# Point mutations in a minibinder against a gene transfer agent family protein

The target was a gene transfer agent family protein from Hyphomicrobiales, possibly a single domain of it.

Target sequence: MSRDGSCELVWAGDERRFRLGLDELFALQDKCDAGPAEIASRLRNGTWRLQDIQEVFRLSLIGGGEEAKKAKSLVAEHIVPGKLQSNVLIAFAILLSALQGDENDPVGKDQAEAPASEATASSPQPSTETAQ

Starting binder sequence: SLFERIKAALRRLAQRLWEEIGGKGPFRMRHFRKFSSAANEEVADEYEKGGLALMLDPSATTEEAALLLREHQYVMRNAAKARRREERERLGL

Predicted structure:
């Protein structure tokens, strides 16, 4: 789970870093003429505009550290007719990560099933604390 | 519900692939770590189809869609990890 709202997602053949920080969210809002929550609703219910998808990818690549020219080139190459629906799913995931902060990095129960036990295991048991 | 049918279909696919590599017992999410990149990509494709269908279903909750998206990305990450592992093996590292 990333506290800065970034996530690493597999897109366009590679694992890439996506992040919508506050500056990127303001730019997204300006470019799409809609708040981030409204854009997420558009992506969910199929009323998205092409620009909604393109700007989520472009700005999140920039926020994740990609050069602006490269981000624009990647979007132009991959956000194309015939691939729009599959990109909607990834755009939605990027936007949810920014809005919710841990969408793409759930607590690690599917990874190692270890992390929650540290929080609960800090509670001492009387039997383990007797005169040993 | 459409969410439950999609999850069941995904579980059946994952179970078949688990058994094909000699896996014992019921499939668990952690077992994606043992799949080849090709097997993980096959599951990821089905997650993508199910996720898109669920997003357009007006009876599906946002929480259901979000869970399916999180699982899809977990599988995609394991596909990428498997690809890196397979490349290291080809290079003898």
């Amino acid at each position: 789970m990333s506290r800065d709202g970034s996530c690493e997602l597999v897109w366009a053949g590679d694992e890439r870093r996506f992040r919508l920080g506050l500056d990127e969210l303001f730019a997204l809002q300006d470019k799409c003429d809609a708040g981030p929550a409204e854009i997420a609703s558009r992506l969910r219910n199929g009323t998205w505009r092409l620009q909604d998808i393109q700007e989520v990818f472009r700005l999140s690549l920039i926020g994740g550290g990609e050069e602006a020219k490269k981000a624009k080139s990647l979007v132009a190459e991959h956000i194309v007719p015939g691939k729009l629906q599959s990109n909607v799913l990834i755009a939605f995931a990027i936007l949810l990560s920014a809005l919710q902060g841990d969408e793409n990095d759930p607590v690690g129960k599917d990874q190692a099933e270890a992390p929650a036990s540290e929080a609960t295991a800090s509670s001492p048991q009387p039997s383990t604390e007797t005169a040993q | 519900s459409l969410f439950e049918r999609i999850k069941a279909a995904l579980r059946r696919l994952a179970q078949r692939l688990w058994e094909e590599i000699g896996g014992k017992g019921p499939f668990r999410m952690r077992h994606f770590r043992k799949f080849s990149s090709a097997a993980n990509e096959e599951v990821a494709d089905e997650y993508e189809k199910g996720g898109l269908a669920l997003m357009l279903d007006p009876s599906a909750t946002t929480e259901e869609a979000a869970l399916l998206l999180r699982e899809h990305q977990y599988v995609m990450r394991n596909a990428a990890k498997a690809r890196r592992r397979e490349e290291r093996e080809r290079l003898g590292l």

All structures and binding outcomes described here were computed, and none was measured experimentally.

## 1. L56→N

Binder L56, in helix 3, rested against target N45. With L56→N introduced, the predicted affinity held steady, and the starting sequence remained the working design. The binder shifted, leaving N56 only grazing target R44 and bringing binder L69 against target A93. The leucine's contact therefore appeared dispensable.

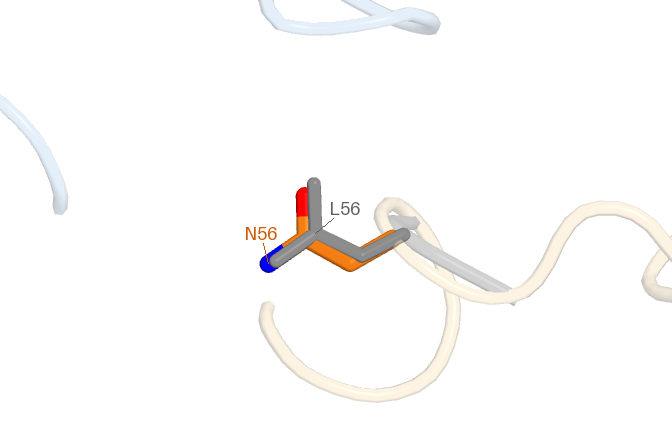
L56→N, with the old binder overlaid on the new pose, the old side chain gray and the new one orange; target residues, blue in other close-ups, are too distant to appear. Each close-up shows one of several predicted models, with close polar atoms joined by dashes; the description keeps to bonds found in a majority of the models.

## 2. R30→Y

Binder R30, in helix 2, had no consistent partner on the target. The candidate bearing R30→Y was predicted to engage the target about as tightly as the working design and was set aside. The tyrosine also found no partner, which may explain the tie, although the pose moved and binder H72 met target L89.

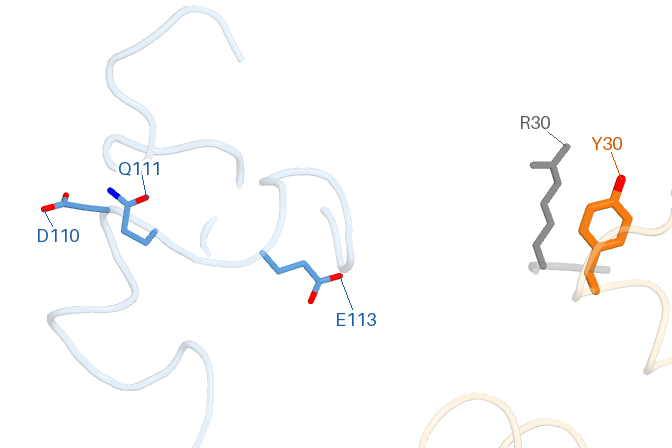
R30→Y, shown with target D110, Q111 and E113.

## 3. R70→N

Binder R70, in helix 4, made no lasting contact with the target. With R70→N, the candidate likely ranked alongside the working design, which was retained. The pose changed, but the asparagine was no more engaged than the arginine, suggesting that the positive charge contributed little at this stage.

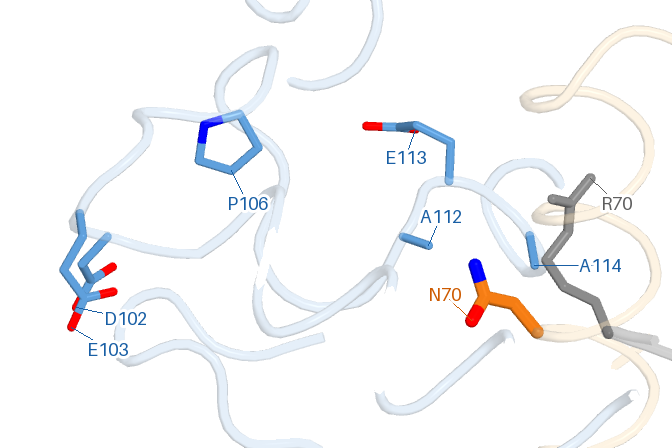
R70→N, shown with target D102, E103, P106 and A112 to A114.

## 4. D57→N

Binder D57, in the loop after helix 3, brushed target R44. With D57→N introduced, the computed affinity was essentially unchanged, and the mutation was not kept. In a shifted pose, N57 still brushed R44, and binder Q73 reached target V107. Attraction between the aspartate and the arginine was probably unimportant, since a neutral amide served equally well.

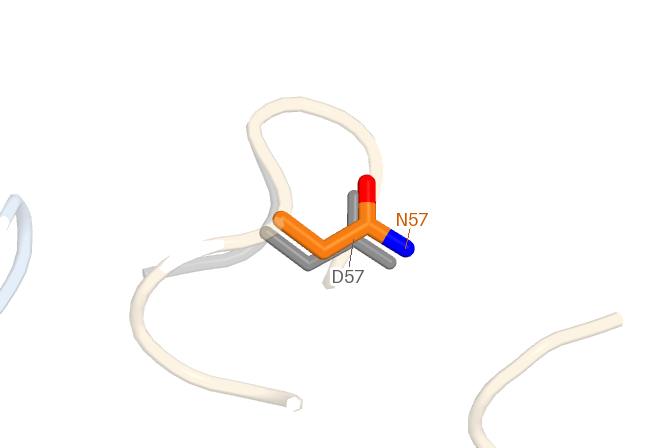
D57→N, with the old binder overlaid on the new pose and no target residue near enough to draw.

## 5. A65→I

Binder A65, in helix 4, did not reliably touch the target. The candidate bearing A65→I was predicted to bind far more tightly than the working design and replaced it.

The isoleucine packed against target R44 and F92. As the binder repositioned, its M55 met target L43, its M29 met target P115, and its D57 formed a backbone hydrogen bond to target R44. The larger hydrophobic side chain probably filled space beside the phenylalanine ring and the arginine's aliphatic stem that a methyl group could not reach, helping to seat the neighboring loop.

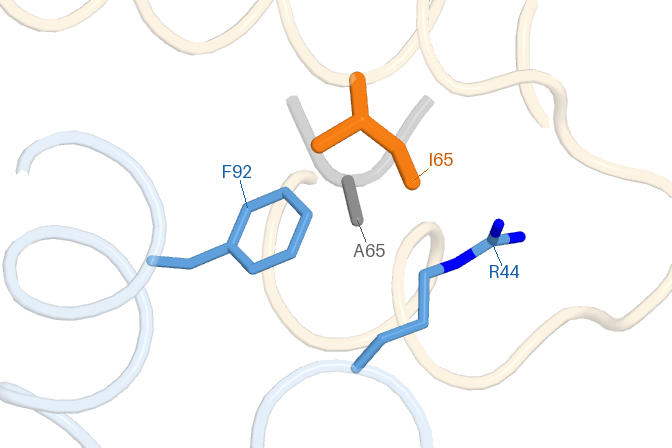
A65→I, shown with target R44 and F92.

## 6. M55→F

Binder M55, in helix 3, lay against target L43, R44, L89 and F92 and made a backbone hydrogen bond to R44. With M55→F, the candidate likely ranked level with the working design, so methionine stayed.

Phenylalanine preserved those interactions and added target V88. The pose shifted, however, separating binder L52, L56 and I65 from target V88, N45 and F92, respectively. This largely hydrophobic patch seemed to accept a ring, with the local gain perhaps offset by the losses nearby.

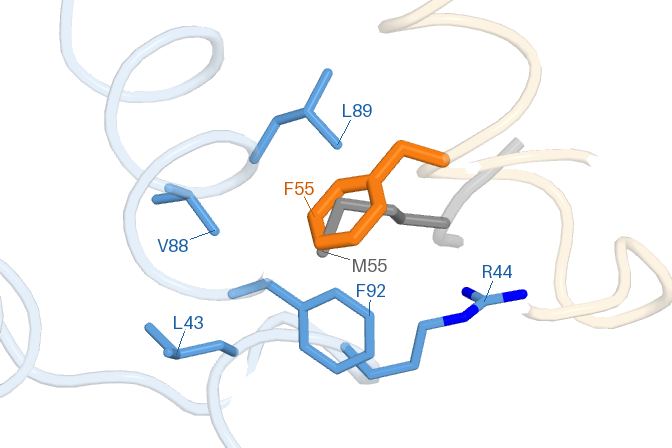
M55→F, shown with target L43, R44, V88, L89 and F92.

## 7. D57→P

In the working design, binder loop residue D57 made a backbone hydrogen bond to target R44. With D57→P introduced, the predicted affinity fell sharply, and the candidate was rejected.

The hydrogen bond disappeared, and proline scarcely reached R44. In the altered pose, binder M29, L52 and M55 lost target P115, V88 and L43, respectively, while binder L68 and H72 gained target L89 and I90. Because asparagine had been tolerated earlier, the likely cause was proline's restricted backbone and missing amide hydrogen, rather than the loss of charge.

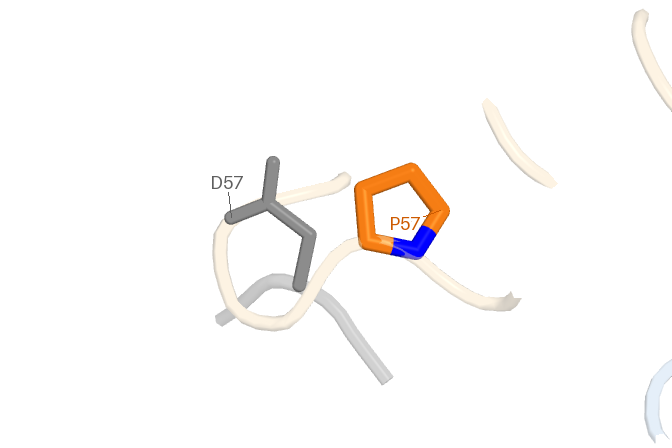
D57→P, with the old binder overlaid on the new pose and no target residue within drawing range.

## 8. M29→F

Binder M29, in helix 2, touched target P115 and E118. The candidate bearing M29→F was expected to engage the target as tightly as the working design and was not adopted. Phenylalanine held no consistent contact, and binder E71 and Y74 parted from target P115 and E113, respectively. These contacts near the target's C-terminus apparently contributed little.

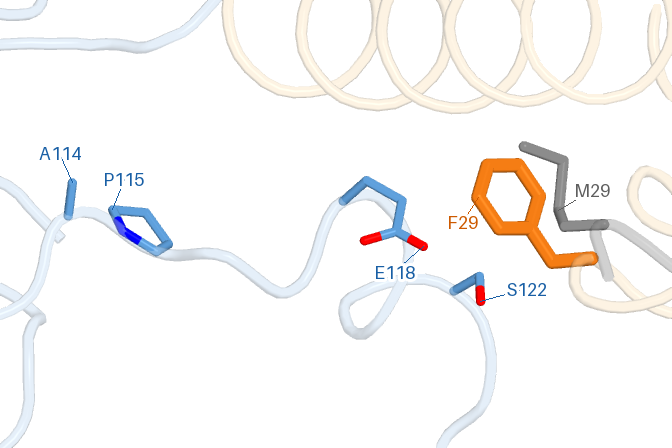
M29→F, shown with target A114, P115, E118 and S122.

## 9. M55→A

Binder M55 sat among target L43, R44, L89 and F92, with its backbone hydrogen-bonded to R44. With M55→A, the candidate likely ranked far below the working design and was discarded. It could not be placed on the target with confidence, so no new contacts could be assigned. Given the tolerance for phenylalanine, alanine probably lacked the hydrophobic bulk needed to span these helical target residues.

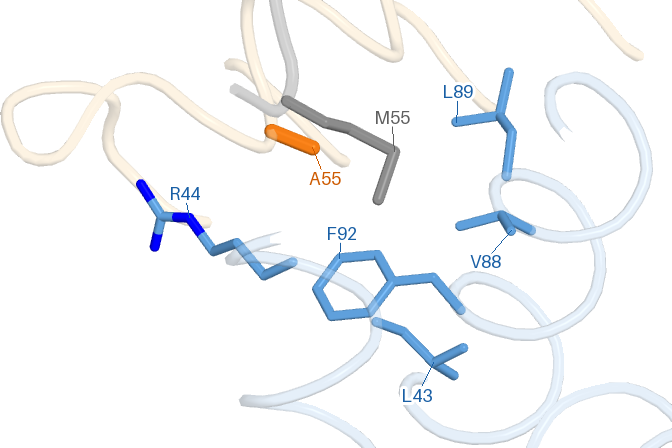
M55→A, shown with target L43, R44, V88, L89 and F92.

## 10. R77→K

Binder R77, in helix 4, engaged the target's strands through a hydrogen bond to the E8 backbone, packing against V10 and a salt bridge with E15. With R77→K introduced, the modelled affinity held steady, and arginine was retained.

Lysine preserved the first two interactions and touched target E15 without a salt bridge. Binder L69 gained target F92, while binder E71 lost target P115. Either long, positively charged side chain seemed adequate here.

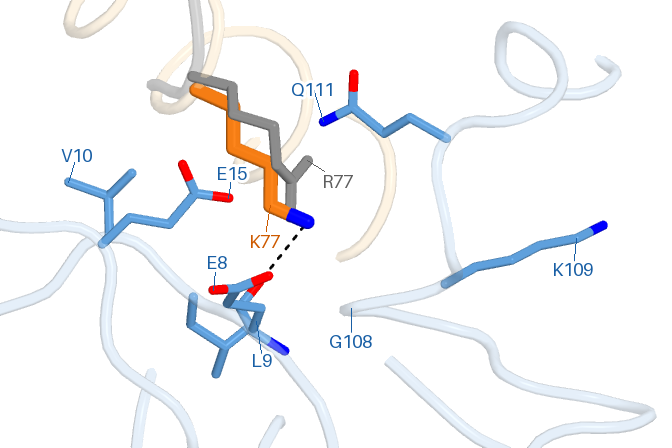
R77→K, shown with target residues including E8, L9, V10 and E15.

## 11. R28→K

Binder loop residue R28 made only glancing contact with target E118. The candidate bearing R28→K was predicted to bind about as tightly as the working design, which stayed in place. Lysine lay against target T130, and binder E71 separated from target P115. The mutation conserved charge and probably just exchanged minor contacts.

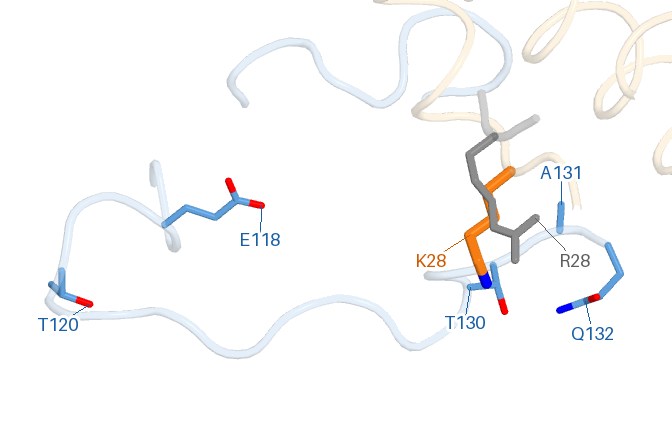
R28→K, shown with target E118, T120 and T130 to Q132.

## 12. M29→K

Binder M29 rested on target P115 and E118. With M29→K, the candidate likely ranked alongside the working design and was not carried forward. Lysine merely skimmed target A114, and binder E71 and Y74 again lost target P115 and E113. Tolerance of both an aromatic and a charged replacement suggested that binding did not depend on this methionine.

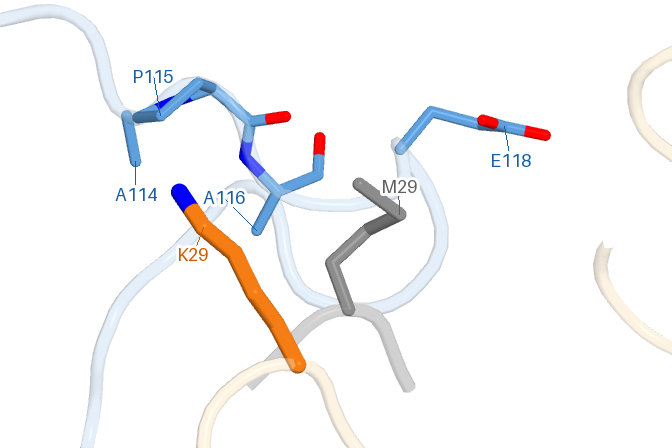
M29→K, shown with target A114, P115, A116 and E118.

## 13. L69→Y

Binder L69, in helix 4, packed against L89 and A93, one turn apart on a target helix. With L69→Y introduced, the predicted affinity dropped steeply, and leucine was kept. No reliable binding pose emerged. Tyrosine's rigid ring and polar hydroxyl may have been too much for a close-fitting hydrophobic site, although there were no dependable contacts to confirm this.

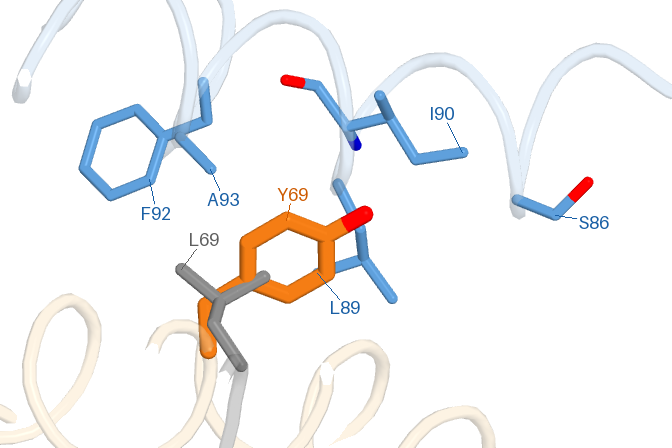
L69→Y, shown with target S86, L89, I90, F92 and A93.

## 14. Q73→M

Binder Q73, in helix 4, touched target L9 and hydrogen-bonded to the backbone of target V10. The candidate bearing Q73→M was predicted to engage the target far less tightly than the working design and was rejected.

Methionine still touched L9 but lost the hydrogen bond. The binder moved, and its M29, L52 and M55 left target P115, V88 and L43, respectively, although its L69 gained target F92. Glutamine's amide probably anchored helix 4 to the target strand in a way that a similarly sized nonpolar side chain could not.

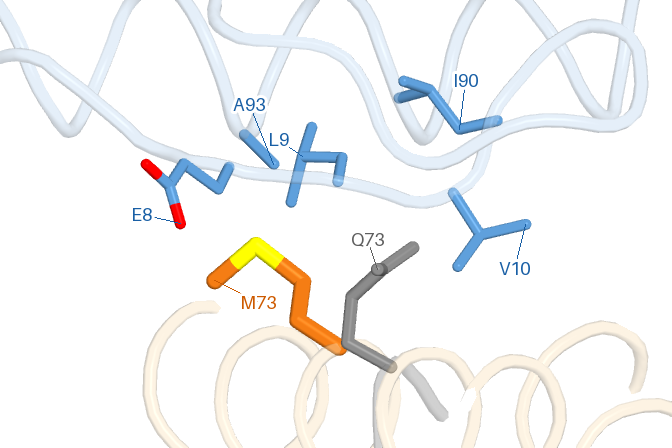
Q73→M, shown with target E8, L9, V10, I90 and A93.

## 15. A80→V

Binder A80, farther along helix 4, had no stable contact with the target. With A80→V, the candidate likely ranked above the working design, and the mutation was carried forward with A65→I.

Valine only lightly touched target V10 and G13. Nearby, binder R83 gained a hydrogen bond to the backbone of target G13, and binder R84 formed a salt bridge with target D14, while binder E71 lost target P115. The benefit may thus have been partly indirect, arising from polar interactions at this end of the helix.

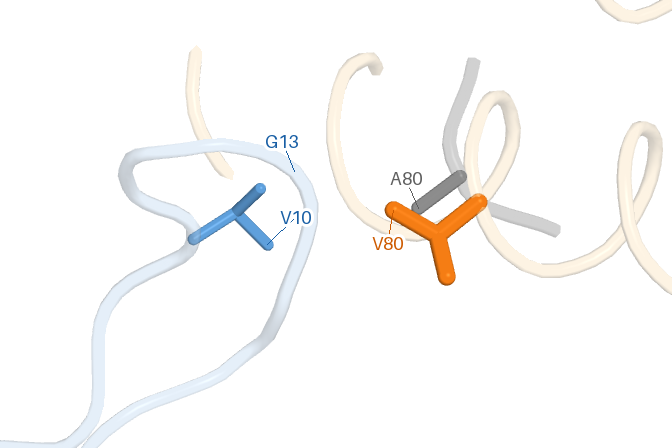
A80→V, shown with target V10 and G13.

## 16. G51→I

Binder G51, in helix 3, hardly reached target L89. With G51→I introduced, the predicted affinity rose, and this candidate became the working design.

Isoleucine packed against L89, and binder E48 gained a hydrogen bond to target S86. Binder M55 gave up target L43 and L89, and binder L52 lost target V88. The new side chain probably took over covering the target leucine. Replacing glycine may also have stabilized the helix.

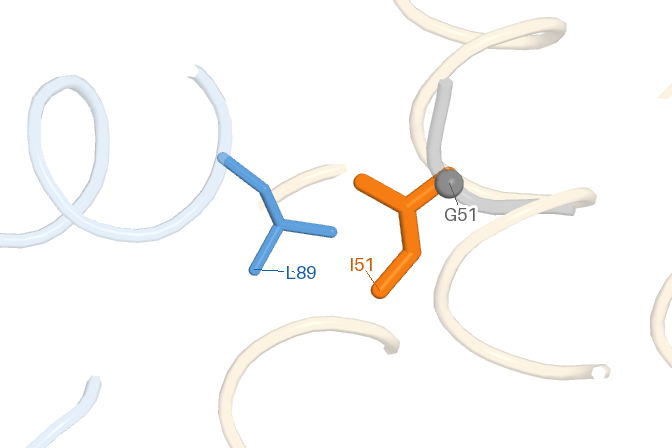
G51→I, shown with target L89.

## 17. M55→L

Binder M55 now contacted target R44 and F92 and retained its backbone hydrogen bond to R44. The candidate bearing M55→L was expected to bind less tightly than the working design and was dropped. Leucine made the same contacts, so they did not explain the decline. Together with the phenylalanine and alanine results, this hinted that the site needed a longer reach than leucine offered.

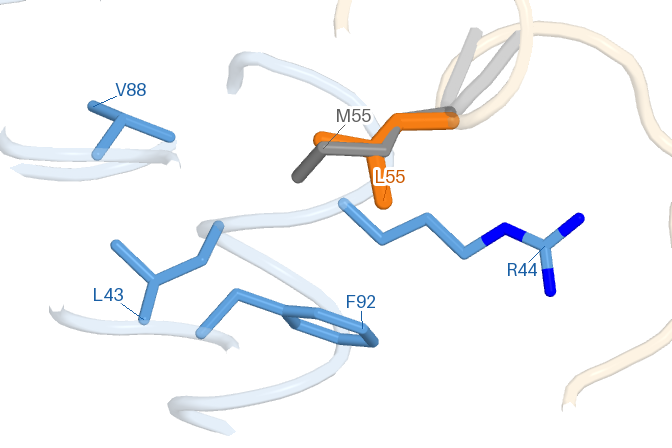
M55→L, shown with target L43, R44, V88 and F92.

## 18. Y74→A

Binder Y74, in helix 4, leaned on P115 in a target loop. With Y74→A, the candidate likely ranked level with the working design, and tyrosine stayed. In a shifted pose, alanine met target A112 instead. That the whole ring could be removed again suggested that packing around target P115 mattered little.

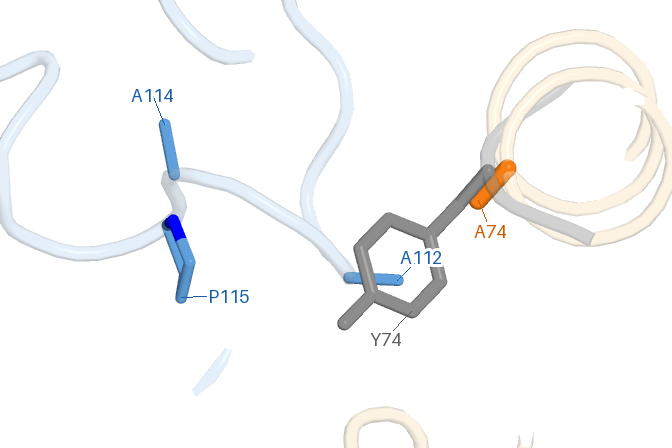
Y74→A, shown with target A112, A114 and P115.

## 19. A66→Y

Binder A66, in helix 4, grazed target L96 and P106. With A66→Y introduced, the computed affinity fell, and the working design was left unchanged.

Tyrosine packed against target L96, Q100 and V107 and hydrogen-bonded to the L96 backbone, while binder R77 gained a hydrogen bond to the backbone of target G108. These additions did not account for the decline. The pose also shifted, so the bulky ring may have forced a poorer overall fit.

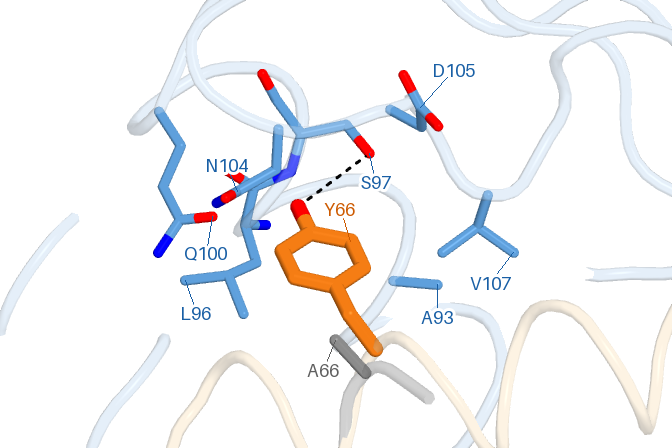
A66→Y, shown with target residues including L96, Q100 and V107.

## The final design and what the predictions favored

The best design carried G51→I, A65→I and A80→V. It was predicted to bind far better than the starting sequence, and its interface was modelled with confidence.

Final binder sequence: SLFERIKAALRRLAQRLWEEIGGKGPFRMRHFRKFSSAANEEVADEYEKGILALMLDPSATTEEIALLLREHQYVMRNAVKARRREERERLGL

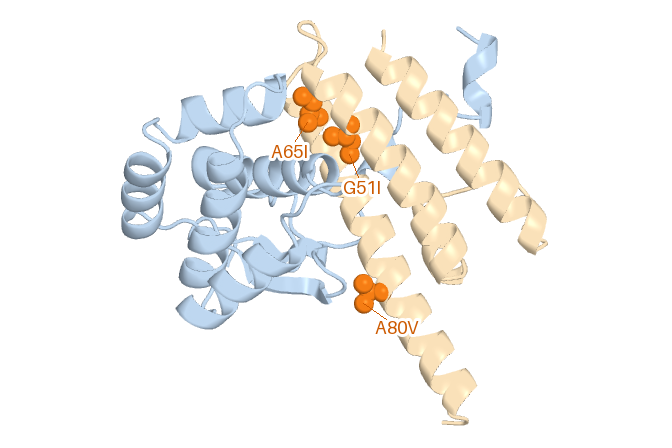
The final complex, with the target pale blue, the binder pale orange and the side chains that differ from the start as orange spheres.

The predictions favored hydrophobic coverage of the target's helical surface around R44, L89, F92 and A93. On the binder, this meant isoleucine at 65, which gave the largest gain, isoleucine at 51, methionine or phenylalanine at 55, and leucine at 69. Backbone hydrogen bonds from binder M55, D57 and A60 to target R44 accompanied this packing.

Along target E8 to E15, the predictions favored a binder with hydrogen-bonding glutamine at 73 and valine at 80, and accepted either arginine or lysine at 77. Binder positions 28, 29, 30, 56, 70 and 74 were insensitive to the mutations tried.

The predictions disfavored alanine or leucine at binder position 55, proline at 57, tyrosine at 66 or 69, and methionine in place of the amide at 73. Added bulk helped where a small residue gave way to a branched aliphatic one, but extra contacts alone did not ensure tighter predicted binding.